The target is the RelE protein: MAWTIDYTDTAKTQLRKLDKQSAKRILDFMDERVSSRDDPRTTGKALTGPLGGLWRYRVGDFRVICDIQDGALRILVVQLGNRREAYR

The starting binder is a nanobody (VHH), numbered sequentially along its chain: QVQLQESGGGLVQPGGSLRLSCAASGFTIRETGMSWVRQAPGEGREWVSGIFPIRGNTDYADSVKGRFTIARDNVKNTLYLLMDSLKSDDTAVYYCAKTNLLKLLNGIDAAESWGQGTQVTVSS

A model of the two together, with the target as the first chain:
């Protein structure tokens, strides 16, 4: 069985706002998550508290927030962005 | 373009109930964090409740736990706040807000957009 990657409309909008190199870097990172057939949780970090159940990856200065749906073998990218955007 | 429109406020006696609504357009509320924030006269904004994307986990300020319920209708793209056992301290303008999860993770004001607000007044 193989994992799939999907993006919410919100995440797609966030990707379109990035420069092409940064967007490609994130897309390639996520594609690697499913191509290895390894557990997608081998990297990244579980979120806690109100965001419990979601997963976070780091891609350079970017953070990618996902819902990893084991039953569907699906990684849903919920939101993403540059960590420095929080201080603007 | 993102738009949020709150409604359902009004004048109510202590112990009463209200249901606030927030109609959202320009984005899908299931995919974002949504919250209610209130502001009493002469005070700063106070976070009241939030509902988180996809799985719909909820959280509440201690001051409203057990009395308020946040809910969303993903078909109507509408957020609700069901308020029971209202007290005079709940008097405020209530805003719904679309939140940025990265800002929330960093403990920074996560609100990206909000509506015009709806007045709730609790008086005897």
């Amino acid at each position: 069985m193989a994992w799939t990657i999907d993006y919410t409309d919100t995440a797609k909008t966030q990707l379109r706002k990035l420069d092409k190199q940064s967007a490609k870097r994130i897309l390639d990172f996520m594609d690697e998550r499913v191509s290895s057939r390894d557990d997608p949780r081998t990297t990244g970090k579980a979120l806690t508290g109100p965001l419990g159940g979601l997963w976070r990856y780091r891609v350079g200065d970017f953070r990618v927030i996902c819902d990893i749906q084991d039953g569907a073998l699906r990684i849903l990218v919920v939101q993403l962005g540059n960590r420095r955007e929080a201080y603007r | 373009q993102v738009q949020l429109q709150e409604s359902g406020g009004g004048l109510v006696q202590p112990g009463g109930s209200l249901r606030l609504s927030c109609a959202a357009s320009g984005f899908t509320i299931r995919e974002t964090g949504m919250s209610w924030v209130r502001q009493a006269p002469g005070e700063g904004r106070e976070w009241v409740s939030g509902i988180f994307p996809i799985r719909g986990n909820t959280d509440y300020a201690d001051s409203v736990k057990g009395r308020f319920t946040i809910a969303r209708d993903n078909v109507k793209n509408t957020l609700y706040l069901l308020m029971d056992s209202l007290k005079s301290d709940d008097t405020a303008v209530y805003y719904c807000a679309k939140t940025n999860l990265l800002k929330l993770l960093n403990g920074i004001d996560a609100a990206e957009s909000w509506g015009q607000g709806t007045q709730v007044t609790v008086s005897s």

All structures and binding outcomes described here are computational estimates, and none has been measured.

The first mutant carries N100S and L101P in CDR3. In the starting binder, which serves as the template, N100 only grazes RelE Q79, while L101 packs against RelE I65 and Q79 and hydrogen-bonds to Q79 through its backbone. Predicted binding is greatly reduced, and no reliable complex is obtained. Proline restricts the backbone and lacks an amide hydrogen, so it may disrupt the fit at Q79, although N100S could also contribute.

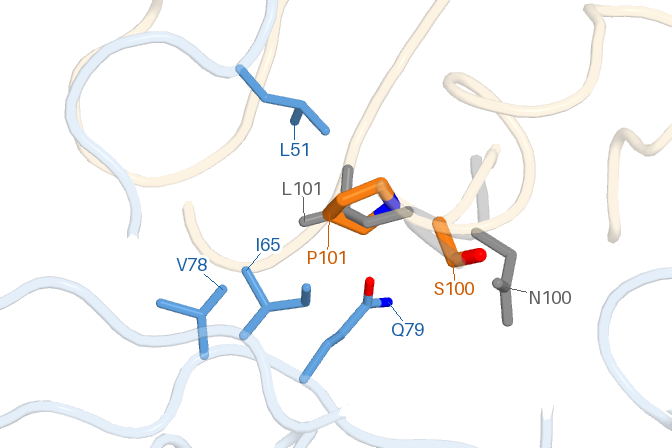
Binder substitutions L101P and N100S near RelE L51, I65, V78 and Q79, with old side chains gray, new ones orange and target residues blue. Throughout, dashed lines are the polar contacts of just the one model drawn; only those that persist from model to model count as bonds in the text.

N106L replaces a CDR3 asparagine that rests against RelE A86. Predicted binding is essentially unchanged, so the template is kept. The leucine lies against RelE R83 and Y87, while binder L105 moves from RelE I65 to R56. The new contacts appear to be worth about as much as the old.

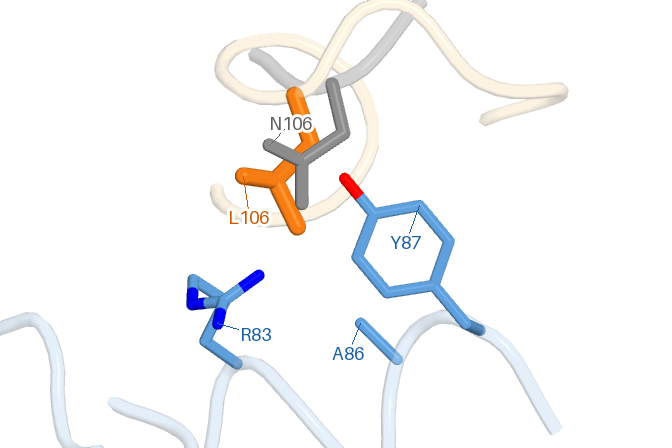
Binder substitution N106L with RelE R83, A86 and Y87.

The next mutant combines L102E and L104I. Binder L102 contacts RelE R63, I65 and G81, and binder L104 contacts RelE L51. The pair is computed to be strongly unfavorable, leaving no dependable binding geometry. Even with an arginine nearby, a carboxylate may be costly to bury beside I65. The branching of isoleucine close to the backbone could also disturb the loop.

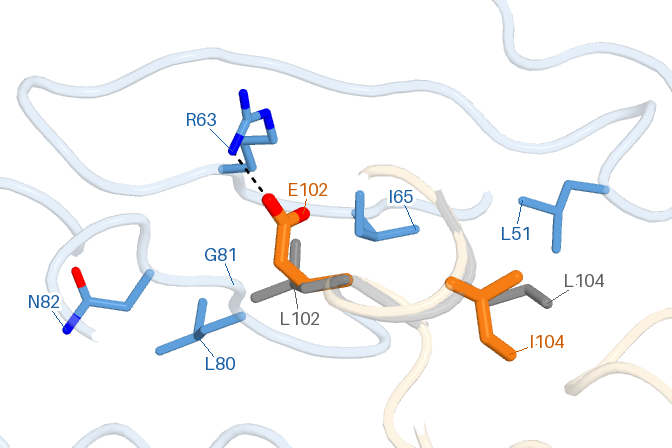
Binder substitutions L102E and L104I with RelE L51, R63, I65, L80, G81 and N82.

G33F adds an aromatic ring in CDR1, where the glycine makes only marginal contact with RelE Q79. Predicted binding is reduced, and the binder cannot be placed with confidence. So slight a contact explains little, but the ring may crowd the neighboring binder loops.

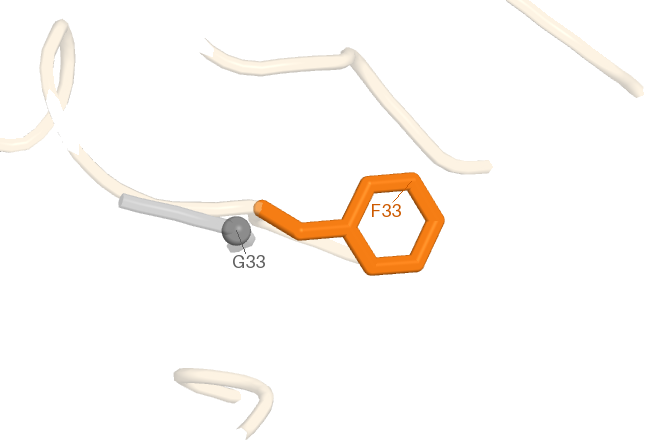
Binder substitution G33F, with no RelE residue near enough to be drawn.

In CDR2, R55M is paired with D59R. Binder R55 lies against RelE G53 and forms a salt bridge with RelE D67, whereas binder D59 just brushes RelE P50. This mutant is computed to be unfavorable and yields no reliable pose. Methionine cannot form the salt bridge, which is a plausible cost, but its effect cannot be separated from the charge reversal at position 59.

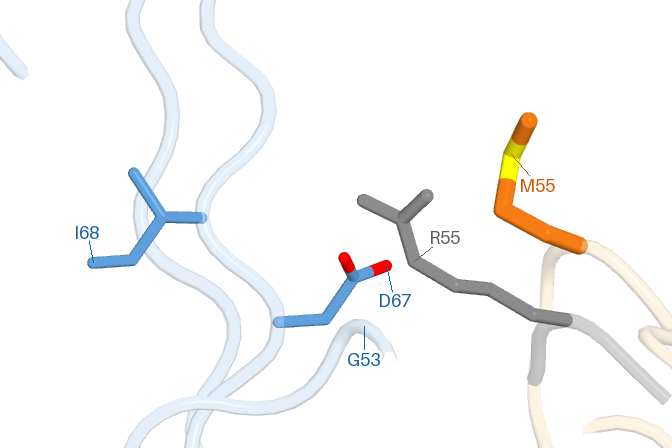
Binder substitution R55M with RelE G53, D67 and I68.

N57F and T99R alter an asparagine that hydrogen-bonds to the backbone of RelE P50 and G52 and a threonine that scarcely reaches RelE Q79. Predicted binding stays about level, and the template stands. F57 packs against RelE P50, and R99 remains peripheral. Binder I54 and R55 gain contacts with RelE L54 and G52, respectively, but the R55 salt bridge is lost, as is the bond from binder E31 to the RelE D9 backbone. Added packing may offset the missing polar interactions.

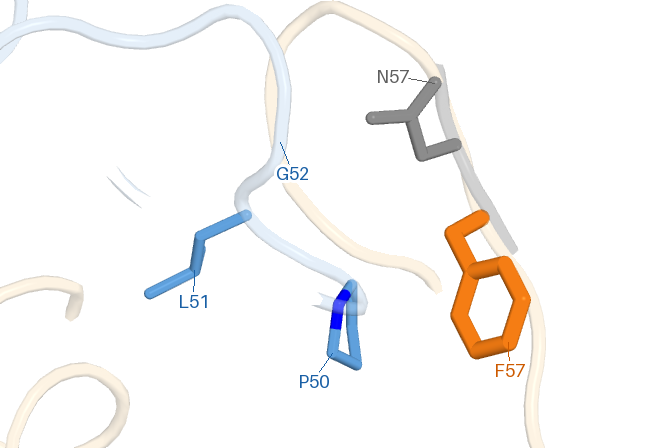
Binder substitution N57F with RelE P50, L51 and G52.

Another mutant joins E31N with N100Q. Binder E31 packs along RelE T8, D9 and T10, hydrogen-bonding to the D9 and T10 backbone and the T10 side chain, while binder N100 skims RelE Q79. Predicted binding is sharply reduced, with no well-defined complex. Although E31N removes a like charge near D9, the shorter, neutral side chain may sustain those hydrogen bonds poorly. N100Q may share responsibility, since both mutants altered at position 100 fare badly.

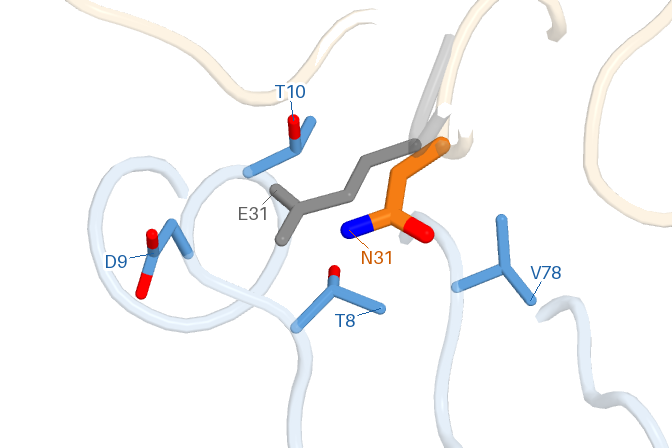
Binder substitution E31N with RelE T8, D9, T10 and V78.

K103W exchanges a CDR3 lysine that touches RelE A86 for tryptophan. The substitution is computed to be roughly neutral and is not retained. The ring only grazes RelE E85, and binder I108 loses contact with RelE Y87. The extra bulk apparently finds little surface to cover.

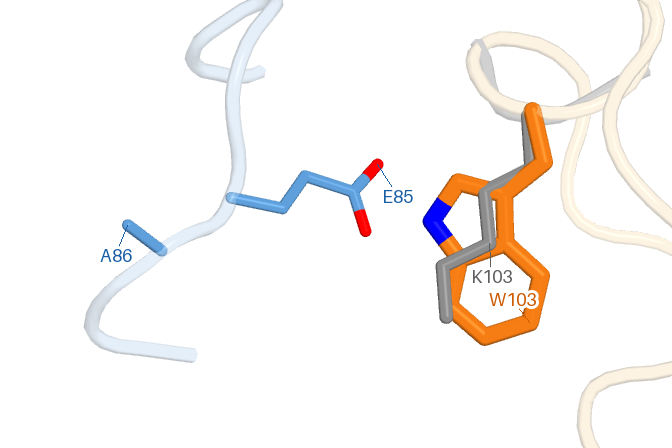
Binder substitution K103W with RelE E85 and A86.

F52S is now combined with N106L. In the template, F52 packs against RelE P50 and L51, and N106 against RelE A86. Predicted binding is improved, and this mutant becomes the template. S52 hardly reaches RelE P50, while L106 again meets RelE R83 and Y87. Binder P53 gains contact with RelE L54 and binder L102 with RelE N82, and binder L105 leaves RelE L47, L51 and I65 for R56. Because N106L alone is neutral, the gain seems to require F52S, whose smaller side chain may let the loops settle differently.

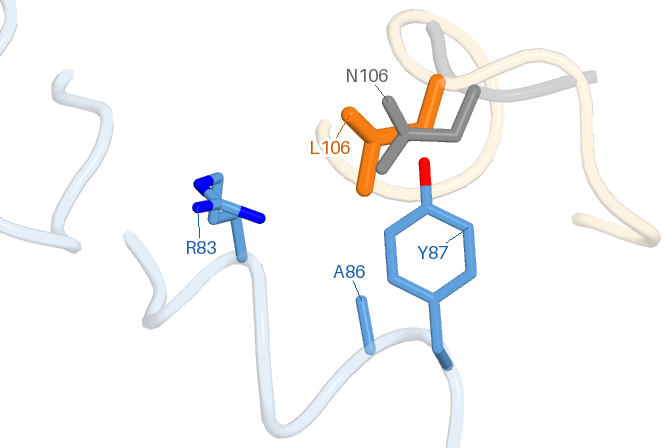
Binder substitution N106L beside RelE R83, A86 and Y87.

L105P replaces the leucine that now leans on RelE R56. There is little change in predicted binding, and the template is kept. The proline has no stable target contact. Binder L101 also loses its backbone bond to RelE Q79, and binder L102 and L104 lose contact with RelE N82 and P50, respectively. The contacts do not explain this tolerance, but L105 seems dispensable.

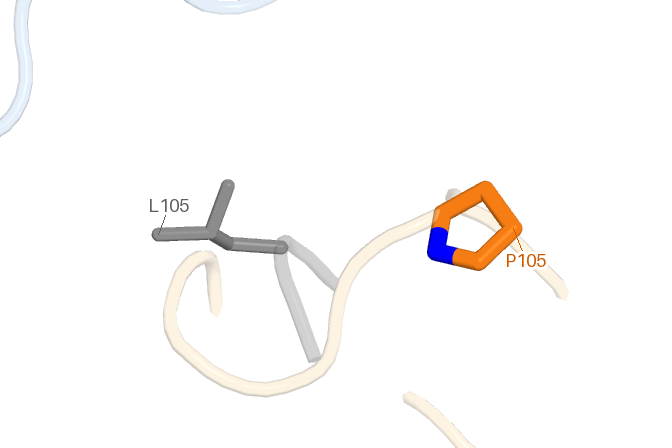
Binder substitution L105P, with the old binder laid onto the new pose and no RelE residue close enough to draw.

T99I and L104Y are introduced together in CDR3. Binder T99 lies at the fringe of RelE Q79, and binder L104 packs against RelE P50 and L51. The combination is computed to be strongly favorable and becomes the template. I99 remains marginal, and Y104 keeps the leucine's partners. Binder N57 gains a bond to the RelE P50 backbone, binder L105 returns from RelE R56 to L47 and L51, and binder L101 loses contact with L51. Tyrosine may cover the nonpolar patch better, or isoleucine may support the loop's shape.

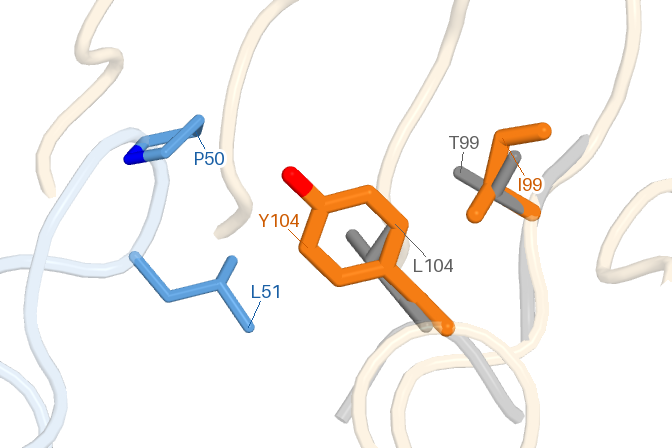
Binder substitutions L104Y and T99I with RelE P50 and L51.

Y104V puts a small branched side chain in place of the ring on RelE P50 and L51. Predicted binding is about the same, so tyrosine stays. Valine touches the same residues, binder L101 regains RelE L51, and binder L105 shifts from RelE L51 and I65 to R56 and R63. The ring thus appears unnecessary, which suggests a role for I99 in the preceding gain.

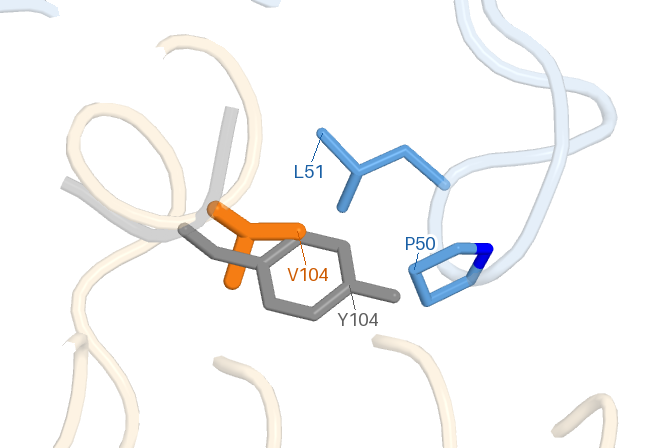
Binder substitution Y104V with RelE P50 and L51.

L105S places a small polar residue where leucine contacts RelE L47, L51 and I65. Predicted binding is improved, and the substitution joins the template. Serine only brushes L51, but the interface rearranges, with binder Y104 now lying against RelE L47, R56, R63 and I65. Binder R55 bonds to the RelE I68 backbone, binder D59 meets RelE P50, and the binder L102 backbone bonds to RelE R63. Some packing is lost, including that of binder L101 on I65. Removing the leucine probably frees room for a better arrangement of CDR3.

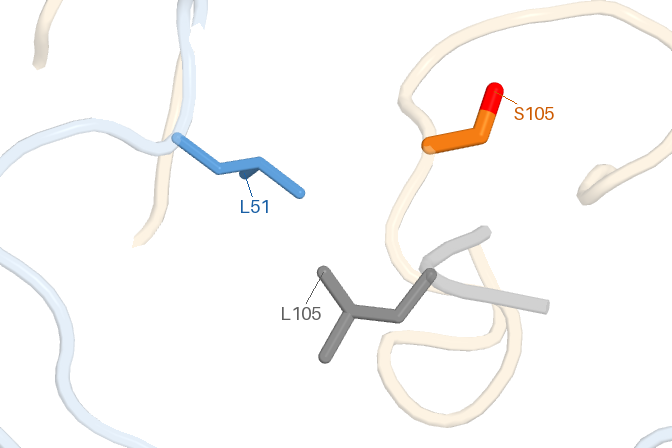
Binder substitution L105S near RelE L51, with the old binder laid onto the new pose.

Y104L changes the tyrosine in its new setting among RelE L47, R56, R63 and I65. The effect is computed to be neutral, leaving the template as it is. Leucine keeps all these partners except I65, which binder L101 takes up, and binder R55 loses its bond to RelE I68. An aliphatic side chain seems adequate here.

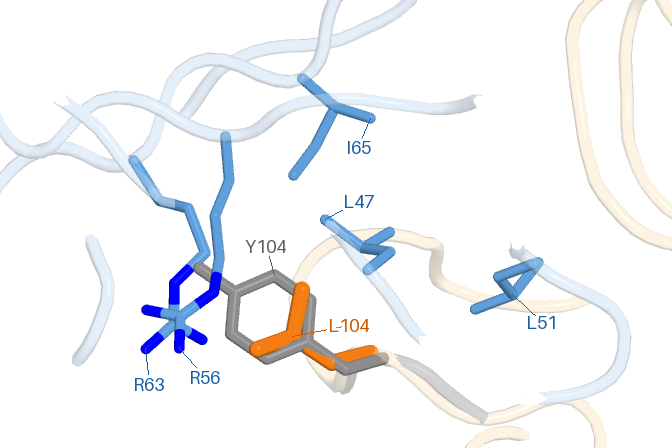
Binder substitution Y104L with RelE L47, L51, R56, R63 and I65.

Y104Q brings a polar amide to the same RelE surface. Again predicted binding is essentially unchanged, and tyrosine is retained. Glutamine packs only against RelE L47, but binder L101 gains contacts with RelE L54, I65 and V78, which may compensate.

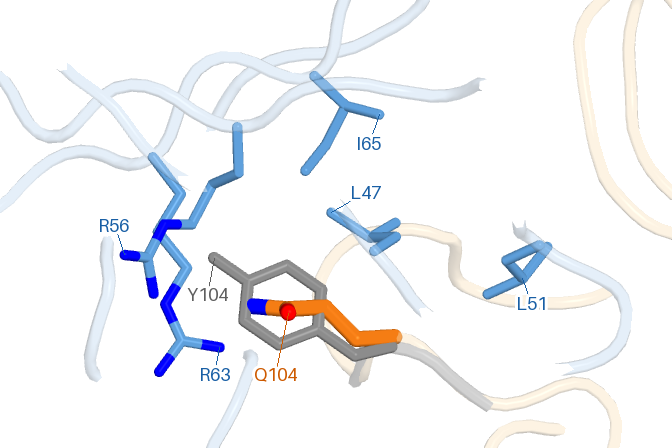
Binder substitution Y104Q with RelE L47, L51, R56, R63 and I65.

P53M and K103V replace a CDR2 proline seated on RelE L54 and V78 and the lysine beside RelE A86. The pair is computed to be strongly unfavorable. Both new residues keep the old contacts, and binder M53 and L102 also reach RelE I65. However, the hydrogen bonds from binder R55 to RelE I68 and from binder L102 to RelE R63 disappear, along with the packing of binder Y104 on R63. Losing proline's rigidity or adding a branched valine may distort the loops that make these interactions.

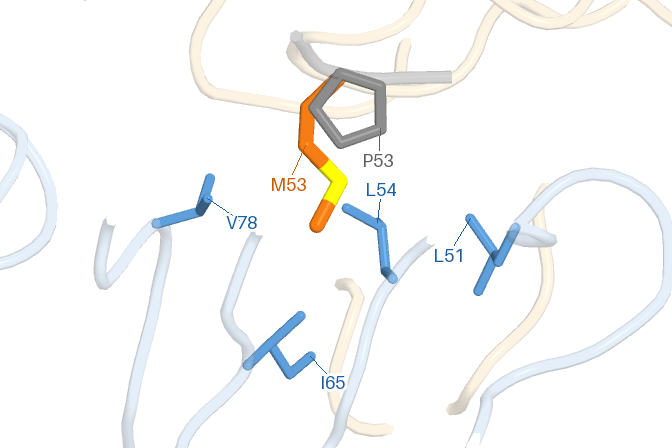
Binder substitution P53M with RelE L51, L54, I65 and V78.

E31D is combined with Y104G. Binder E31 packs against RelE T8 and T10 and hydrogen-bonds to T10 and, through its backbone, to RelE Q79. Binder Y104 covers RelE L47, R56, R63 and I65. Predicted binding is reduced. Aspartate preserves the glutamate's packing and bonds, whereas glycine merely skirts RelE L51. Lost packing at position 104 is the likelier cause, though neither substitution is tested alone.

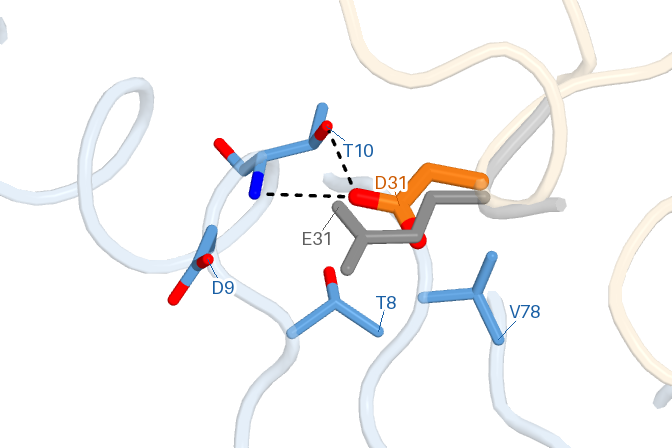
Binder substitution E31D with RelE T8, D9, T10 and V78.

The best design overall carries F52S, T99I, L104Y, L105S and N106L. Its interface is modelled with confidence, and its predicted binding is greatly improved over the start. Its sequence is: QVQLQESGGGLVQPGGSLRLSCAASGFTIRETGMSWVRQAPGEGREWVSGISPIRGNTDYADSVKGRFTIARDNVKNTLYLLMDSLKSDDTAVYYCAKINLLKYSLGIDAAESWGQGTQVTVSS

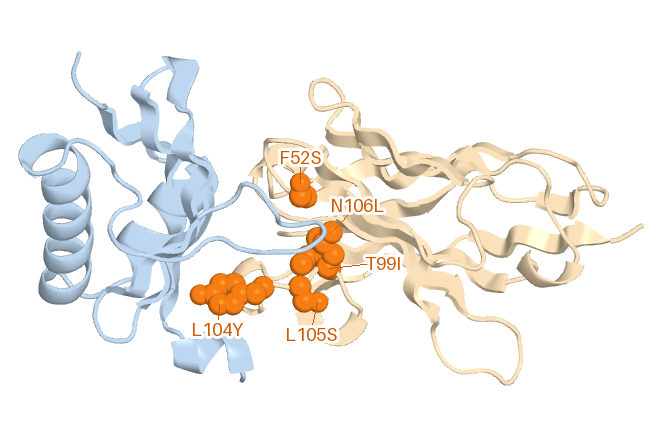
The whole final complex, with RelE pale blue, the binder pale orange and side chains that differ from the start as orange spheres.

The predictions favor a binder that surrounds the nonpolar surface of RelE L47, L51, L54, I65 and V78 with polar anchors. In CDR1, they favor an acidic residue at position 31 bonding to RelE T10, with binder T32 bonding to RelE Q79. In CDR2, compact P53 and nonpolar I54 cover RelE V78, binder R55 pairs with RelE D67, and binder N57 bonds to the target backbone. In CDR3, leucines at 101, 102 and 106 supply packing, with L106 ending up on RelE P50 and L51. Position 104 accepts tyrosine, leucine or glutamine in the final setting, and isoleucine at 99 may help indirectly.

Small side chains are favored at binder positions 52 and 105, even though larger ones touch more of the target. The predictions disfavor a bulky ring at 33. From paired substitutions only, they also caution against proline at 101, glutamate at 102, glycine at 104, asparagine at 31, and replacement of P53, R55 or N100.